# Side-chain changes in a nanobody against a Sel1 repeat protein

The target was a Sel1 repeat family protein from Caballeronia sordidicola.

Target sequence: MQIGIDKHPALRVTYALSLFAGTGGDSDSELANRILIDVLKDENAQDKLKGLSAAALGDSARLGRGEALDVELAKARYEMAFGFGHREAAQTLALYWENRWGCTASGDSVPNRAIAQKWYKRCGENNQKILQTASPIAS

Starting nanobody, numbered sequentially: DVQLQESGGGLVQAGGSLRLSCAASGSISSFQTLGWWRQAPGKEREFVARINKFGDIDLADSVKGRFTISIDSAENTLALQMNRLKPEDTAVYYCFAIEYTRYWGQGTQVTVSS

All structures were modelled, and the binding outcomes drawn from them are predictions, not measurements.

## CDR1, CDR2 and the target's helices

The first variant changed the binder's Ser29 to Leu in CDR1, and predicted affinity stayed about level. Neither side chain made a lasting contact with the target, so the larger hydrophobic group apparently had nothing to bury itself against. The starting design remained the current lead.

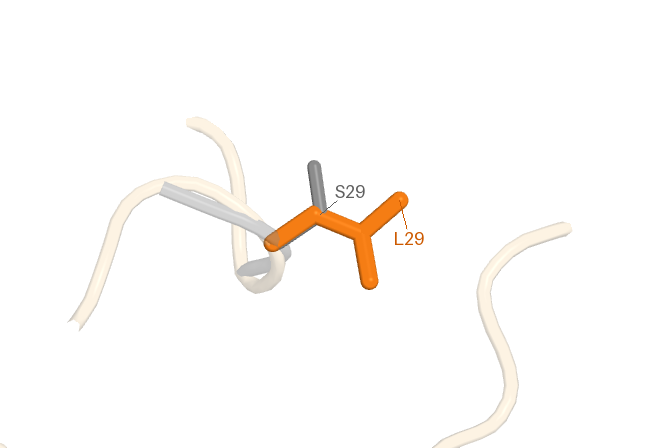
Ser29 to Leu, with no target residue near enough to draw; close-ups show the old side chain in gray, the new in orange and target residues in blue. Throughout, dashed lines are the polar contacts of just the one model drawn; some don't hold up in repeat predictions, and the text doesn't count them.

Changing Arg50 to Lys in CDR2 also left predicted binding much the same. Arginine had formed a salt bridge with the target's Glu72. Lysine preserved it and rested against the target's Glu72 and Trp97, but lay near the like charge of its Lys75. These effects may have cancelled, and Arg50 stayed.

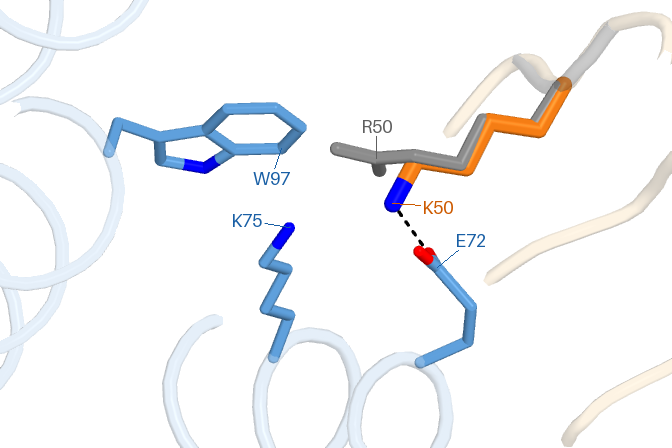
Arg50 to Lys, with target Glu72, Lys75 and Trp97.

The next variant combined Gln32 to Val in CDR1 with Thr101 to Gly in CDR3, and the modelled interaction got weaker. Valine still met the target's Ala76, Glu79 and Met80, as glutamine had. Threonine had grazed the target's Ile37, Leu73 and Arg77, whereas glycine only brushed Leu73. The binder's Tyr100 also lost contact with the target's Ile37 and Met80. Neither change could be blamed individually, and both were dropped.

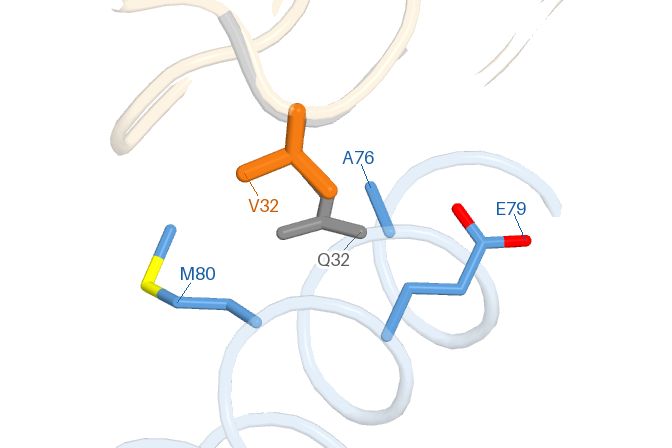
Gln32 to Val, with target Ala76, Glu79 and Met80.

Thr33 to Ala, in CDR1, was predicted to improve binding. Both residues made only glancing contact with the target's Ala76 and Glu79, so the contacts did not explain the gain. A smaller side chain may have let the loop settle more easily. This variant became the current lead.

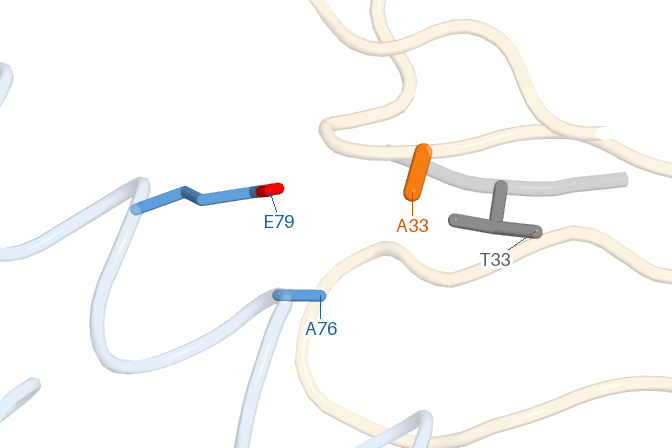
Thr33 to Ala, with target Ala76 and Glu79.

## CDR3 and the surface from target Ile37 to Asp70

Thr101 to Glu made little difference to predicted affinity. The binder shifted on the target, but glutamate, like threonine, only skimmed the target's Ile37, Leu73 and Arg77. Its negative charge formed no salt bridge with that arginine, and the change was set aside.

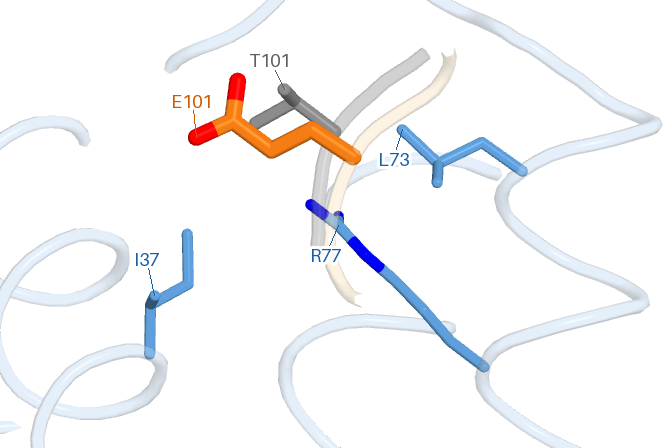
Thr101 to Glu, with target Ile37, Leu73 and Arg77.

With Tyr100 to Lys, in CDR3, predicted affinity decreased sharply. Tyrosine had lain against the target's Ile37, Leu40, Lys41 and Met80 and shared a backbone hydrogen bond with its Arg77. Lysine kept that bond but lost Ile37 and Met80, while the binder's Phe54 exchanged contact with the target's Glu79 for Arg122. A slender, charged chain was probably a poor substitute for a broad ring on this largely hydrophobic patch. Tyr100 was retained.

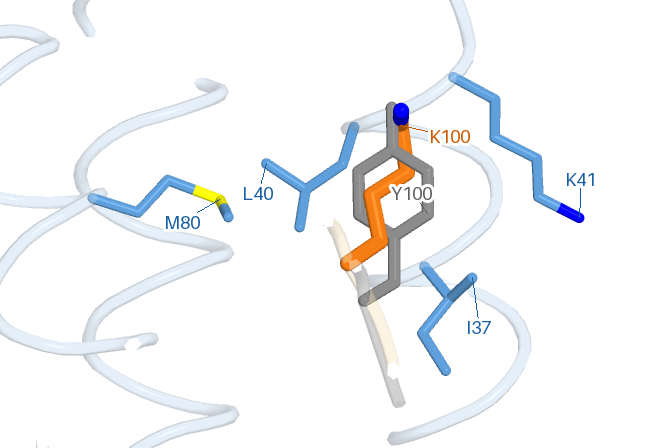
Tyr100 to Lys, with target Ile37, Leu40, Lys41 and Met80.

Ser29 to Leu was then paired with Arg102 to Lys in CDR3, giving a predicted gain. Position 29 again stayed clear of the target. Lys102 preserved arginine's salt bridge with Asp70, in a target loop, but gave up its contact with the target's Glu72, which the binder's Phe96 now touched. Leu29 alone had been neutral earlier, which hinted at a role for Lys102, but lysine was not tried separately. Both changes entered the current lead.

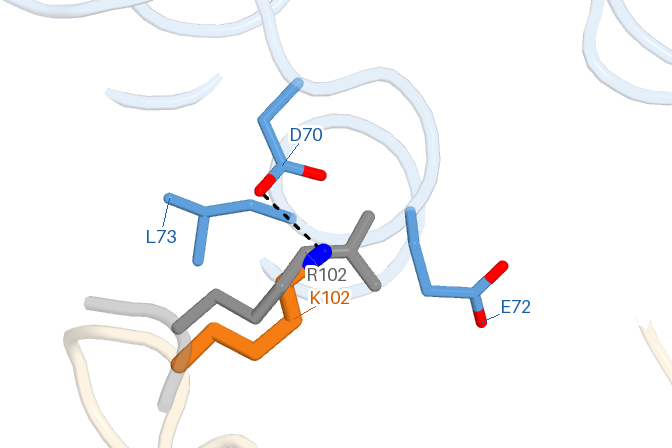
Arg102 to Lys, with target Asp70, Glu72 and Leu73.

Thr101 to Tyr made the modelled interaction stronger. Where threonine had only skirted the target's Ile37, Leu73 and Arg77, tyrosine settled against Ile37. The ring plausibly extended the hydrophobic cover that the binder's Tyr100 already provided there. Tyr101 was carried forward, alongside Leu29, Ala33 and Lys102.

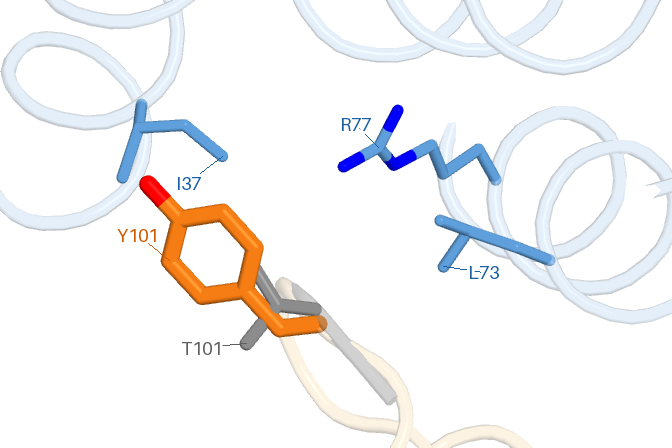
Thr101 to Tyr, with target Ile37, Leu73 and Arg77.

## Around the target's Glu72, Trp97 and Ile37

Phe96 to Arg, in CDR3, was predicted to impair binding. Arginine replaced the ring's contact with the target's Glu72 by a salt bridge. The binder's framework residue Trp37 also came against that glutamate, while its Ile98 lost touch with it. Because the binder's Arg50 already paired with Glu72, another positive charge may have added too little to repay the altered packing. Phe96 stayed.

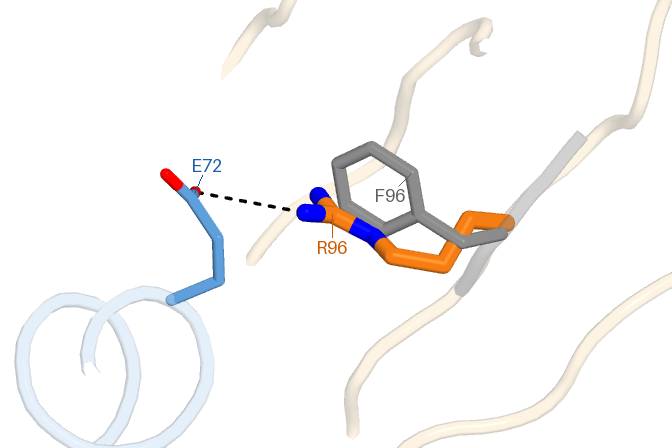
Phe96 to Arg, with target Glu72.

Asp58 to Gln, in CDR2, had no clear effect on predicted binding. Both side chains leaned on the target's Trp97, and glutamine added a hydrogen bond to Asp108 in a target loop. Such a bond may yield little when it merely replaces bonds to water. The current lead kept Asp58.

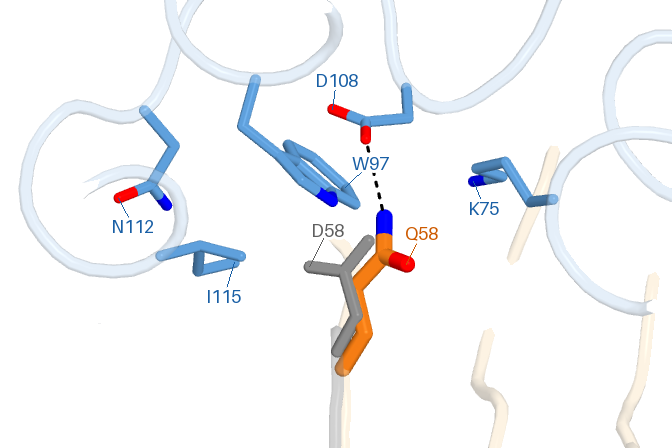
Asp58 to Gln, with target Lys75, Trp97, Asp108, Asn112 and Ile115.

Ile98 to Leu, in CDR3, brought a predicted loss. Leucine touched the same target residues as isoleucine: Glu72, Leu73 and Ala76. Elsewhere, however, the binder's Phe54 parted from the target's Gly83, and its Phe96 from Glu72. Moving the branch point of the side chain may have changed how the binder sat against the helix. Ile98 was kept.

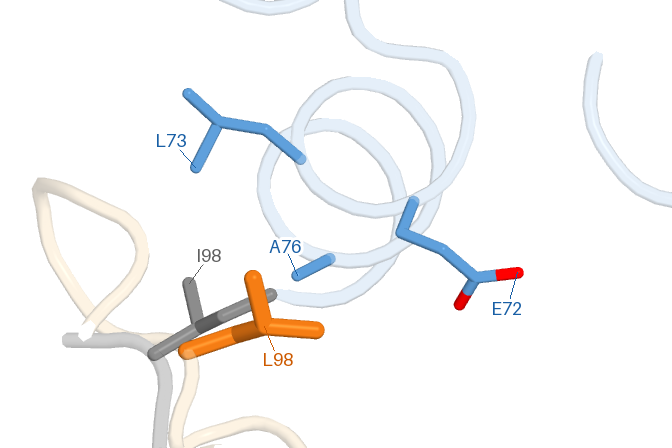
Ile98 to Leu, with target Glu72, Leu73 and Ala76.

Predicted affinity decreased when Tyr101 was changed to Lys. Lysine still reached the target's Ile37, although the binder's Phe96 lost contact with the target's Glu72. Reaching Ile37 was thus not sufficient, and a flat ring probably covered it better than a flexible, charged chain. Tyr101 remained.

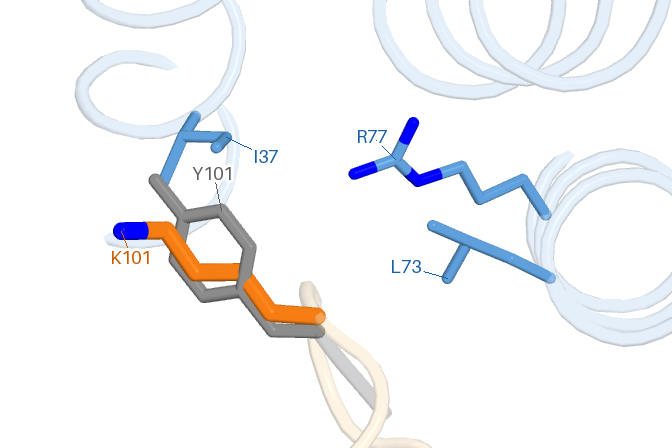
Tyr101 to Lys, with target Ile37, Leu73 and Arg77.

## Around the target's Met80

Gln32 to Leu made the modelled interaction much weaker. Glutamine had stretched across the target's Ala76, Glu79 and Met80, whereas leucine held only Met80. The binder's Tyr100 lost its own contact with that methionine too. The shorter, branched side chain seemed to fit poorly and disturb its neighbour, and it was discarded.

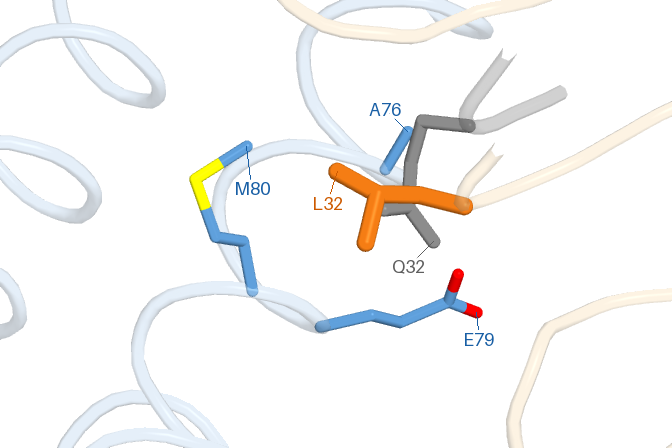
Gln32 to Leu, with target Ala76, Glu79 and Met80.

Tyr100 to Phe left the modelled interaction essentially unchanged. Phenylalanine reproduced the contacts with the target's Ile37, Leu40, Lys41 and Met80, as well as the backbone hydrogen bond with Arg77. Together with the lysine result, this suggested that the ring mattered and the hydroxyl was dispensable. The current lead kept tyrosine.

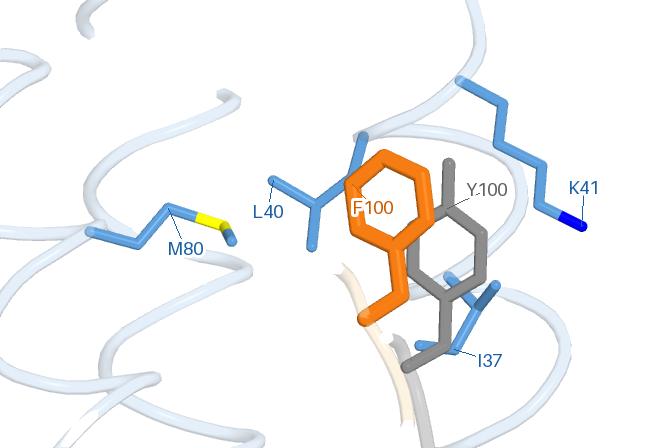
Tyr100 to Phe, with target Ile37, Leu40, Lys41 and Met80.

For Gln32 to Met, predicted affinity held steady. Methionine spanned the target's Ala76, Glu79 and Met80 just as glutamine had. The two are similar in length and flexibility, so shape appeared to count for more than polarity here, consistent with the loss on leucine. Gln32 stayed in place.

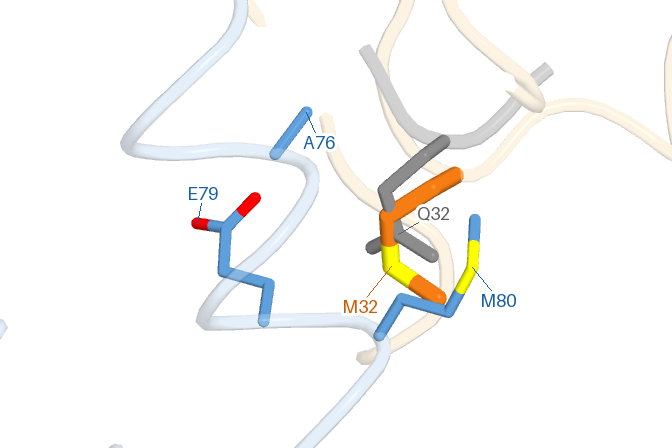
Gln32 to Met, with target Ala76, Glu79 and Met80.

## The target's Glu79 and the wider helical face

Asn52 to Ser, in CDR2, was predicted to impair binding. Asparagine had nestled against the target's Glu79 and hydrogen-bonded to it, while serine only brushed Glu79 and Pro136. The binder's Asp56 now touched the target's Ile115 but lay near the like charge of Glu79. Its Phe54 gained target Ile130 and lost Gly83, and its Phe96 lost Glu72. Serine was probably too short to hold the loop in position, and Asn52 was retained.

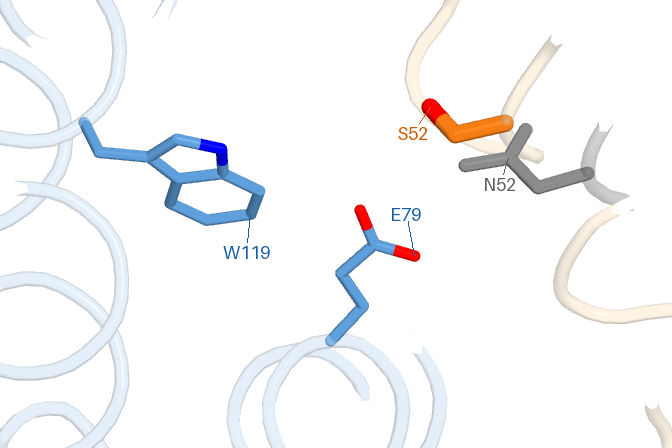
Asn52 to Ser, with target Glu79 and Trp119.

Arg50 to Lys was tried again, now on the current lead, and produced a large predicted loss. Here arginine formed salt bridges with both Glu72 and Glu79 of the target, despite the nearby Lys75. Lysine touched the target's Glu72 and Trp97 but bridged only to Glu72. The binder's Asp58 gained a hydrogen bond to target Asn112, and its Phe54 lost Gly83. In the starting design arginine had reached only Glu72, which may explain why the same change was neutral there. Arg50 stayed.

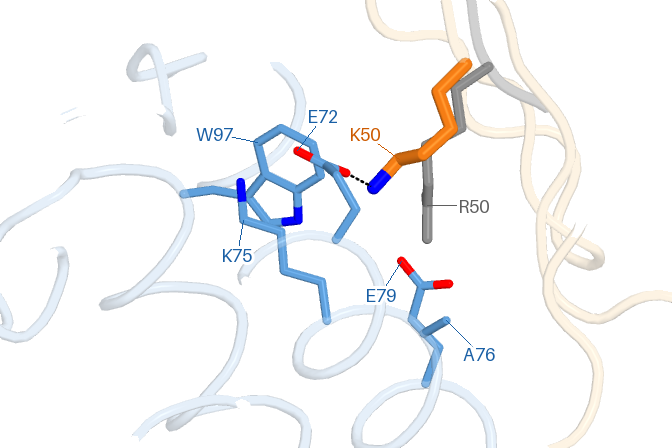
Arg50 to Lys, with target Glu72, Lys75, Ala76, Glu79 and Trp97.

Changing Ala33 to Thr together with Tyr101 to Thr restored the starting residues at both positions, and predicted affinity decreased. Position 33 still only grazed the target's Ala76 and Glu79, while position 101 traded firm contact with target Ile37 for light touches on Ile37, Leu73 and Arg77. The binder shifted, and its Phe54 lost the target's Gly83. The result agreed with the earlier separate gains, though it could not apportion the loss. Neither change was kept.

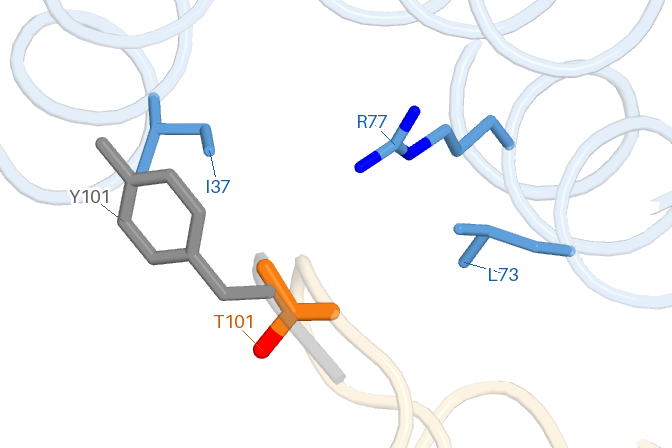
Tyr101 to Thr, with target Ile37, Leu73 and Arg77.

## The whole interface

The best design carried Ser29 to Leu, Thr33 to Ala, Thr101 to Tyr and Arg102 to Lys. It was predicted to bind far more strongly than the starting nanobody, and its interface was modelled with confidence.

Final sequence: DVQLQESGGGLVQAGGSLRLSCAASGSILSFQALGWWRQAPGKEREFVARINKFGDIDLADSVKGRFTISIDSAENTLALQMNRLKPEDTAVYYCFAIEYYKYWGQGTQVTVSS

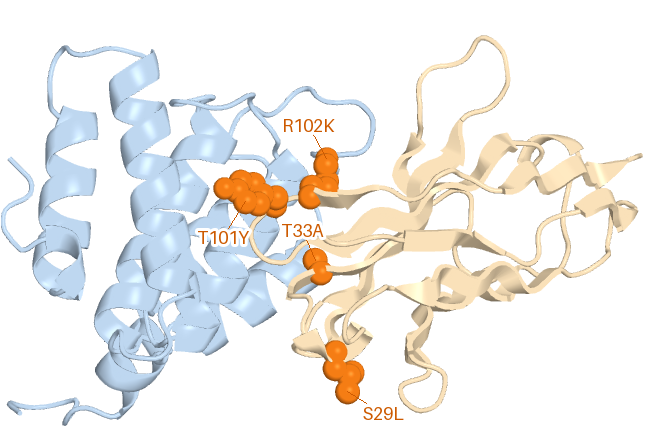
The final complex, with the target in pale blue, the binder in pale orange and the side chains that differ from the start as orange spheres.

On the target's hydrophobic patch of Ile37, Leu40 and Met80, the predictions favored aromatic rings: Tyr or Phe at binder position 100, and Tyr at 101. In the middle of the interface they favored isoleucine at 98, a long, flexible Gln or Met at 32, and alanine over threonine at 33.

The target's acidic residues were best matched in the models by the binder's Arg50 bridging Glu72 and Glu79, Asn52 hydrogen-bonding to Glu79, Phe96 resting against Glu72, and a positive side chain at 102 pairing with Asp70. In the final model, the binder's Phe54 also lay against the target's Glu79, Phe82, Gly83 and Trp119, and its Asp56 formed salt bridges with the target's Lys118 and Arg122, though neither binder position was varied. Position 58 accepted Asp or Gln, and position 29 made no lasting contact.

The predictions argued against lysine in place of the rings at binder positions 100 and 101, leucine at 32 or 98, serine at 52, arginine at 96, and lysine at 50 once arginine could reach both glutamates. Overall, they favored side chains that fitted the target's helical face while preserving their neighbours' contacts, and a new hydrogen bond or salt bridge was not enough by itself.